# Editing a minibinder against a nucleotidyl transferase domain protein

The starting design is an 84-residue minibinder that sets its second helix against a helical face of the target, a polymerase nucleotidyl transferase domain-containing protein. Its first and fifth strands reach the neighbouring target strands.

Target sequence: MKEIKEITKKDVQDAEIYLYGSVVEGDYSIGLSDIDVAIVSDVFEDRNRKLEFFGKITKKFFDSPFEFHILTKKEWKMSKRFIRKYRRLDLIT

Starting design: MKRLYEFPVRVMDQNGRLYPVTLVLDENGVMHVEAPADAERVVRSSRFQDYANVLAAIGREELAAGKPPRRKRRFYSINLAEDQ

Modelled complex:
């Protein structure tokens, strides 16, 4: 978790990082997905920045239980409509 | 074809509907898209193709490095809401 925060903030200083998925929402016994990680910033309105960061973080954590979603604030707002529970990682110590 | 890498992907449209799509990288480094018929519009989008190419590039790097073939157990989510 700390490594995700460090890598993200180094590249996208204003990013907000949210955790959800079966572990956070309490459905972990059903699915194979463990932890969804939304990385949210309007710098990702630039599609090249979005795709570059997606590739970087996905490659770094390829064999991990994390699933990364690289989103603008509008995309996060849309996704939140379908998420029961989430936590904000960049405010958790 | 031999299925060396599989990338299960969840693709979300502007209405929040999720389409289960699988990207498959074969032994020759060729990427194939396996999707239900109602996902045709989604898998033809330029946004989807951009993400698919990134995942394929990662798989090709793993293959070139001599790493054993591996299926990722989780879905990647691709959100098309802002680009459609």

Binder Y51, V54, L55 and I58 cover a largely nonpolar strip that includes target L51, F54 and F62. Around it, binder D50 forms a salt bridge with target R47, binder E61 with target K59, and binder R10 with target D36 and E67.

All structures and binding outcomes here are computed, and none has been measured. Each variant edits the running best binder, initially the starting design, and is compared with it.

## Q14E/E62R/L63M

How does Q14E/E62R/L63M alter predicted recognition of the target?

Result: Recognition improves, and this becomes the running best. Binder E62 has no steady contact, whereas arginine lies against target F62 and pairs with target D63. Position 14 still only grazes target M78, and position 63 stays uninvolved. The positive charge beside an acid is a plausible cause, though no variant isolates it.

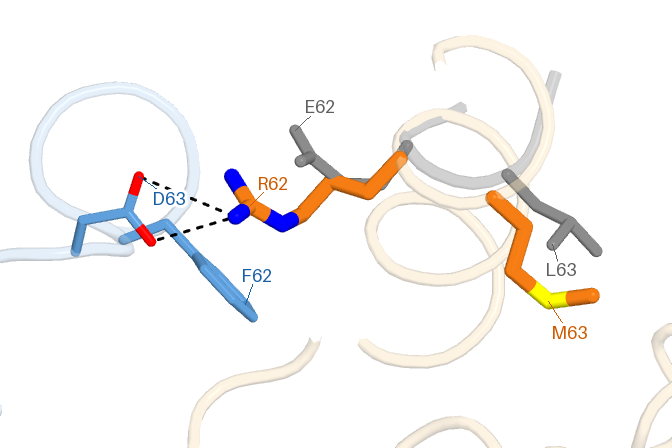
E62R and L63M near target F62 and D63, with old side chains gray, new ones orange and target residues blue. Throughout, dashed lines are the polar contacts of just the one model drawn; a bond that most other predictions lack is treated as absent in the text.

## Y51L

After Y51L, is the binder predicted to attach better?

Result: No, less well, so the edit is dropped. Tyrosine spans target L51 and F54, while leucine reaches only the latter. In this pose the lost coverage seems to outweigh a new salt bridge between binder R71 and target D63.

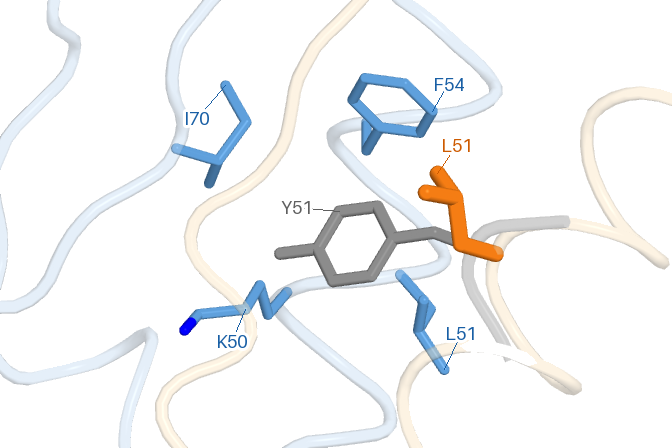
Y51L beside target K50, L51, F54 and I70.

## G16Y/I58R/E82Y

What affinity change is expected for G16Y/I58R/E82Y?

Result: A decrease, and the running best stands. The tyrosines gain contacts around target E75 and M78, and binder R58 hydrogen-bonds to target T58 and the G55 backbone. However, the pose shifts and binder E61 loses its pairing with target K59. Arginine may sit poorly beside that lysine, but the edits' effects cannot be separated.

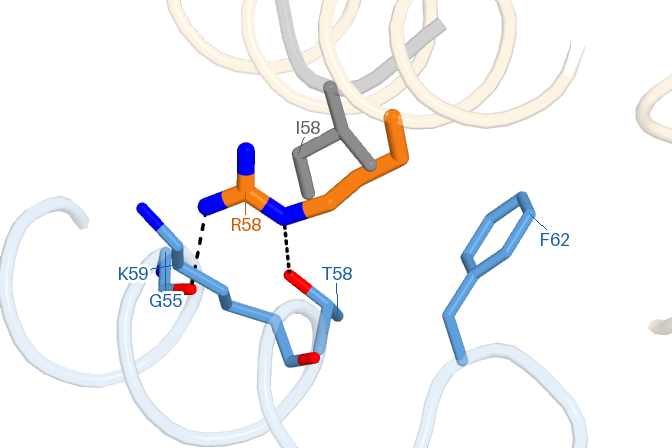
I58R among target G55, T58, K59 and F62.

## I58L/R62I/D83T

Is I58L/R62I/D83T positive, negative or null for predicted affinity?

Result: Negative, most likely, so it is set aside. Binder L58 loses contact with target T58, and binder I62 keeps target F62 but cannot pair with target D63. Binder T83 merely brushes target K74. Either loss could contribute.

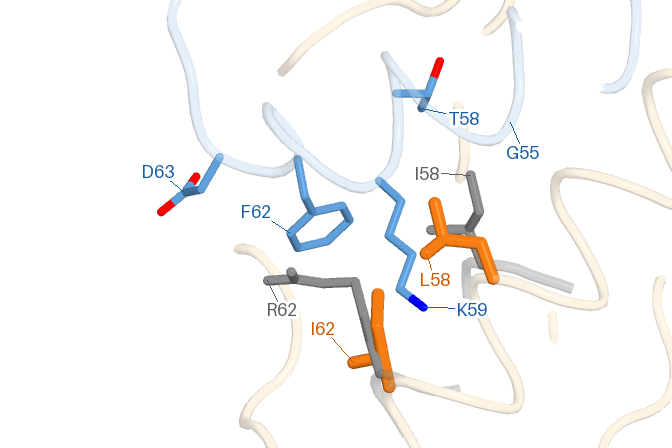
I58L and R62I near target T58, K59, F62 and D63.

## Y51L/A52K/S77A

What does Y51L/A52K/S77A do to modelled recognition?

Result: Recognition worsens, and the edits are dropped. Leucine again gives up target L51, binder K52 finds no steady partner, and binder A77 rests on target H69 as serine does. Y51L alone is unfavorable in this background and may explain the decline.

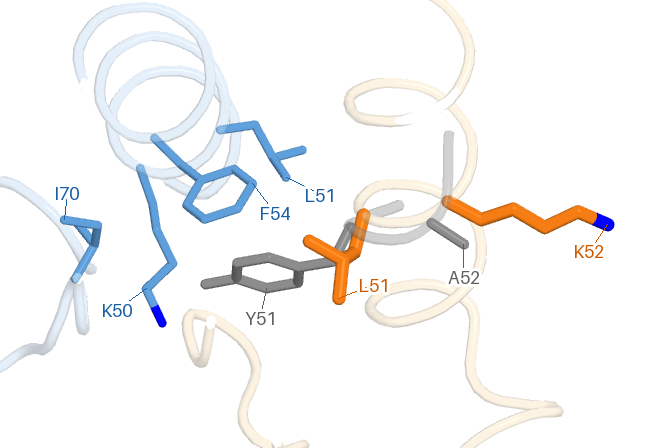
Y51L and A52K near target L51 and F54.

## F7Y

Is the binder expected to attach better after F7Y?

Result: No, about as before, so phenylalanine stays. Either ring lies against target F62, and the added hydroxyl appears to contribute little.

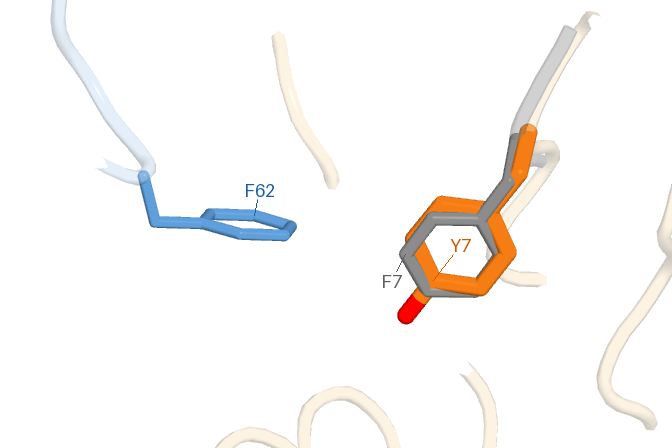
F7Y beside target F62.

## Y76S

What is the expected affinity change for Y76S?

Result: None to speak of, and tyrosine is kept. It only skims target T58, F62 and E67, while serine contacts target F54 and hydrogen-bonds to the target F68 backbone. These new contacts bring no evident benefit.

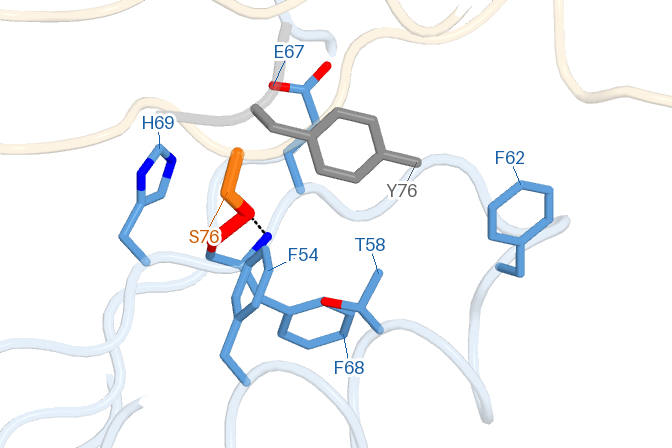
Y76S among target F54, T58, F62, E67 and F68.

## R74Y

How does R74Y rate for predicted affinity: positive, negative or null?

Result: Null, most likely, leaving the running best unchanged. Arginine grazes target S33, D34, P65 and E67, and tyrosine grazes only target D34. Neither large side chain seems to find a useful seat.

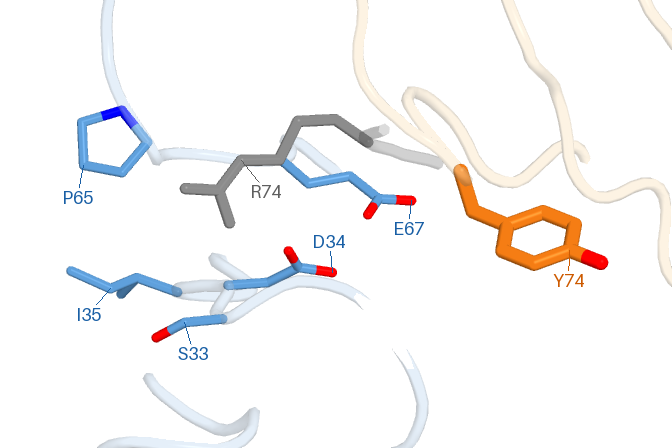
R74Y near target S33, D34, P65 and E67.

## D50I

How does D50I alter predicted recognition?

Result: Recognition worsens sharply, so aspartate stays. Binder D50 pairs with target R47 and leans on target L51. Isoleucine cannot complement that charge, but the variant has no reliable modelled placement, so the cause remains uncertain.

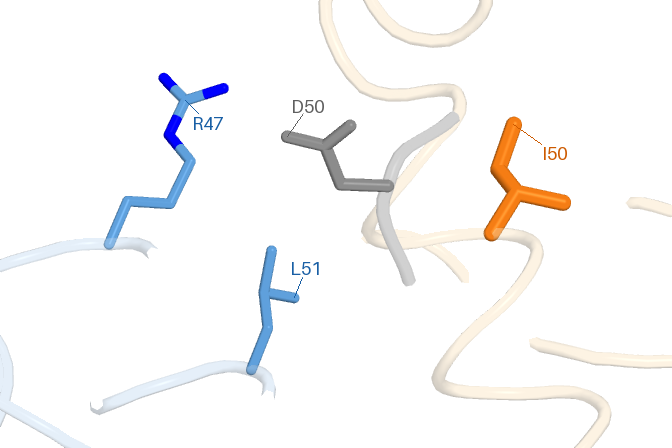
D50I near target R47 and L51, with the variant laid onto the earlier design's pose.

## R10N

Does R10N make the modelled binder attach better?

Result: No, about as before, and arginine is retained. Asparagine loses the salt bridge to target D36 and scarcely reaches target G31. That bridge appears dispensable.

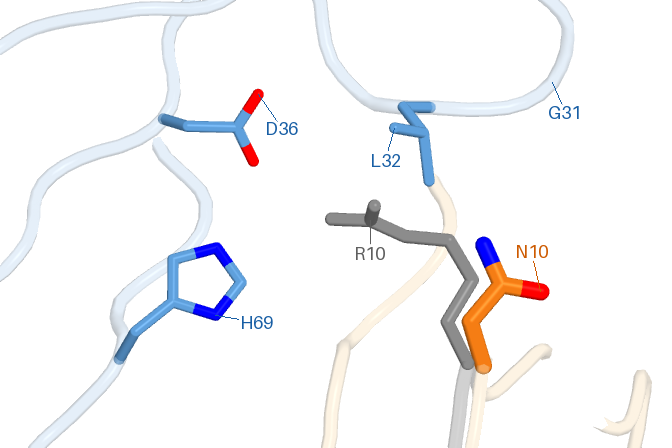
R10N near target G31, L32, D36 and H69.

## R74V

What change in affinity is expected from R74V?

Result: A large increase, giving a new running best. Valine trades arginine's glancing contacts for a light touch on target E67, which explains little directly. But the pose shifts: binder M12 meets target E75, binder R70 pairs with target D63, and binder K72 hydrogen-bonds to the target F61 backbone. Binder R47 also moves away from the like charge of target K50, while binder S46 and D50 lose their polar links to target R47. A compact, branched residue well suited to strands may permit a better overall seating.

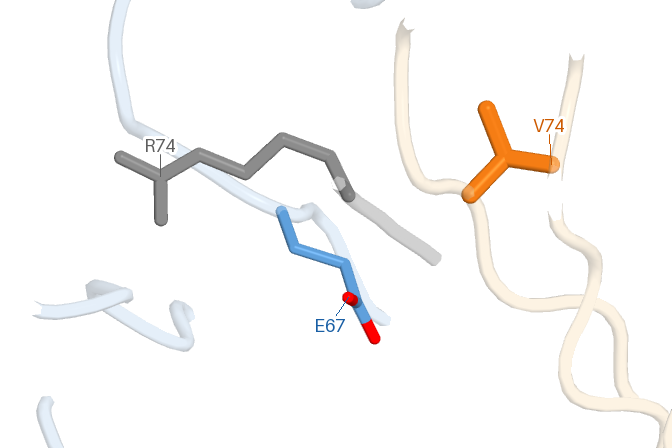
R74V near target E67, with the old binder laid onto the new pose.

## G16M/L55F/R62Y

For predicted affinity, is G16M/L55F/R62Y positive, negative or null?

Result: Strongly negative, most likely, and it is discarded. Binder M16 settles on target M78 and binder F55 adds target T58, but binder Y62 forfeits the salt bridge to target D63. Neighbouring helix residues lose contacts with target L51 and F54. Added bulk and lost charge may both matter.

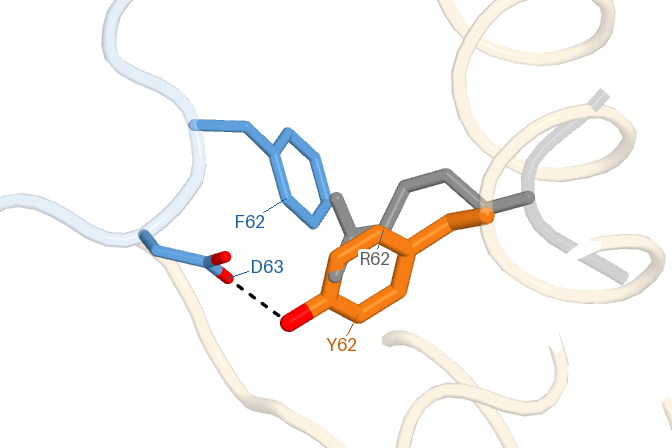
R62Y beside target F62 and D63.

## R10H/E61A/E82R

How does modelled recognition respond to R10H/E61A/E82R?

Result: It worsens greatly, so the running best stands. Salt bridges vanish between binder position 10 and target D36 and E67, position 61 and target K59, and position 82 and target R47. The pose shifts, undoing contacts gained with R74V. The combined loss of charge pairs is a likely reason, with no single edit to blame.

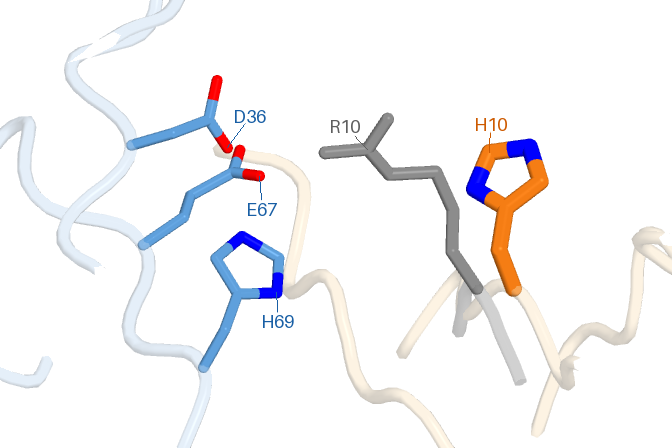
R10H near target D36, E67 and H69.

## N15I/R70N/V74Y

After N15I/R70N/V74Y, is attachment predicted to be better?

Result: No, it is weaker, and the edits are dropped. Binder N70 swaps a salt bridge with target D63 for a hydrogen bond to the target F62 backbone, while binder I15 and Y74 make only faint contacts. Binder R73 also loses its pairing with target D34. Losing valine or the charge at position 70 could be responsible.

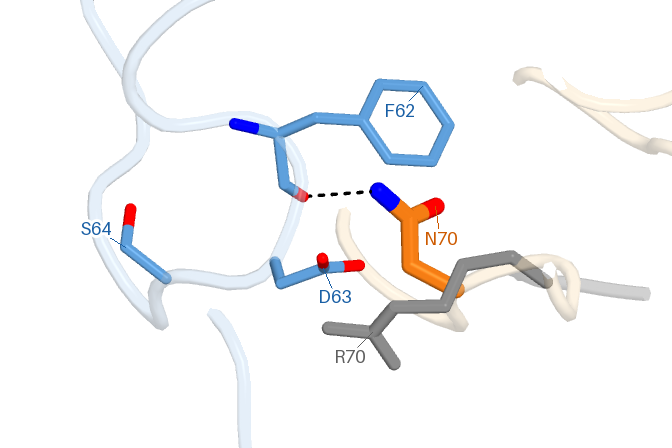
R70N beside target F62, D63 and S64.

## Y51L with V74 in place

What affinity change is expected for Y51L in this background?

Result: An increase, and this becomes the running best. Leucine again keeps target F54 and lets go of target L51. This time binder Y76 gains contact with target K50, while binder R10 releases target D36. The two single-edit tests differ only by R74V, suggesting that the shifted pose suits the smaller side chain.

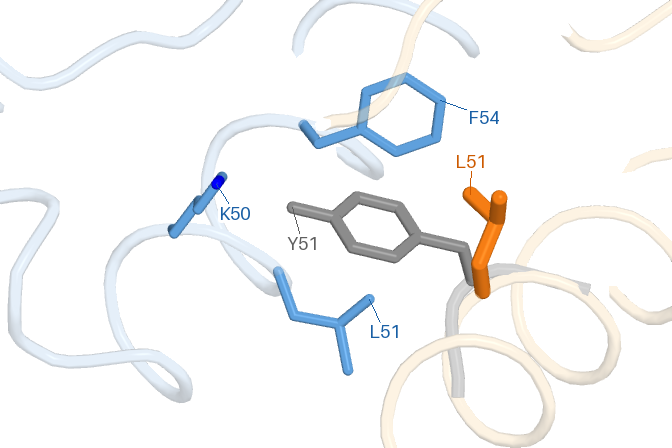
Y51L beside target K50, L51 and F54.

## E61D

Is E61D positive, negative or null for computed affinity?

Result: Null, most likely, so glutamate stays. Both acids pair with target K59, whose flexible side chain probably absorbs the difference in length.

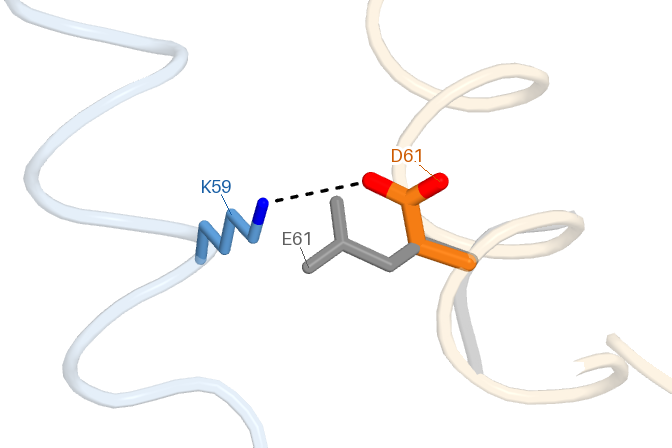
E61D beside target K59.

## K72I

How does K72I affect predicted recognition?

Result: Recognition is essentially unchanged, and lysine is kept. Isoleucine loses the hydrogen bonds to the backbone of target F61, F62, S64 and F66 but still rests against target F62. Those bonds may do little more than replace bonds to water.

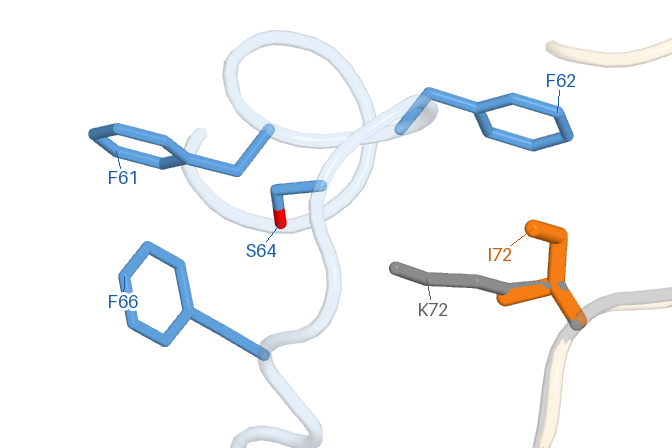
K72I among target F61, F62, S64 and F66.

## V54L/R73P/S77V

Is the binder expected to attach better with V54L/R73P/S77V?

Result: No, far less well, so the edits are discarded. Binder L54 adds contact with target G55, but binder P73 loses salt bridges to target D34 and E67. Binder V77 keeps its backbone hydrogen bond while trading side-chain bonds to target K50 and E75 for nonpolar contact. These polar losses, or proline's backbone constraint, could explain the drop.

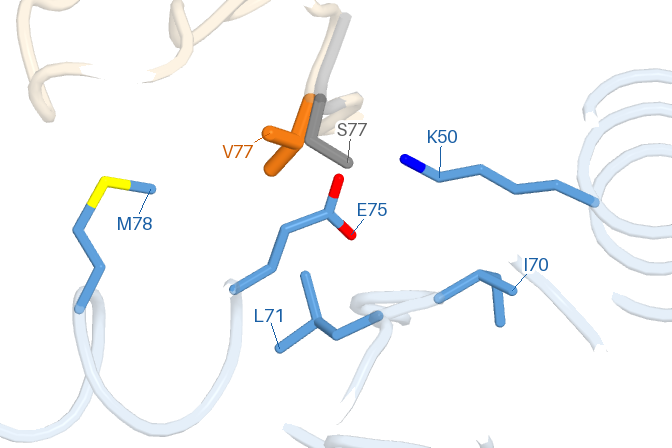
S77V near target K50, L71 and E75.

## The final design

The best design overall carries Q14E/Y51L/E62R/L63M/R74V. It is predicted to bind far better than the start, with a confidently modelled interface.

Final sequence: MKRLYEFPVRVMDENGRLYPVTLVLDENGVMHVEAPADAERVVRSSRFQDLANVLAAIGRERMAAGKPPRRKRVFYSINLAEDQ

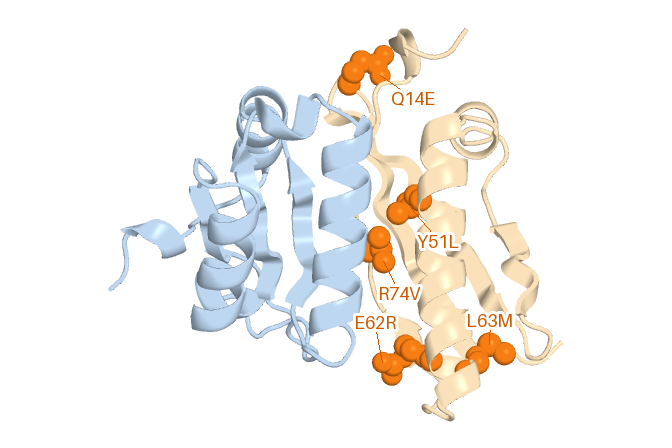
The final complex, with the target pale blue, the binder pale orange and side chains that differ from the start as orange spheres.

## What this target wants from a binder

The predictions favor a nonpolar helix face bordered by matching charges. Binder L51, V54, L55 and I58 cover target L51, F54 and F62, with binder Y5 and F7 also meeting that last ring. At the border, they favor an acid of either length at binder position 61 for target K59, arginines at 62 and 70 for target D63, arginine at 73 for target D34 and E67, and serine at 77 for target K50 and E75. The need for these polar residues is tentative, because each is removed only alongside other edits.

The clearest preference is for valine at binder position 74, which lies against target F54 in the final model. Leucine at 51 is favored only with that valine present. Binder positions 7, 10, 72 and 76 tolerate the single edits tried.

The predictions argue against isoleucine at binder position 50, at least in the earlier pose, and against combinations that enlarge the nonpolar face's side chains or strip away its surrounding charge pairs. Extra contacts at an edited site do not reliably improve predicted binding, so judge each edit by how the whole binder sits.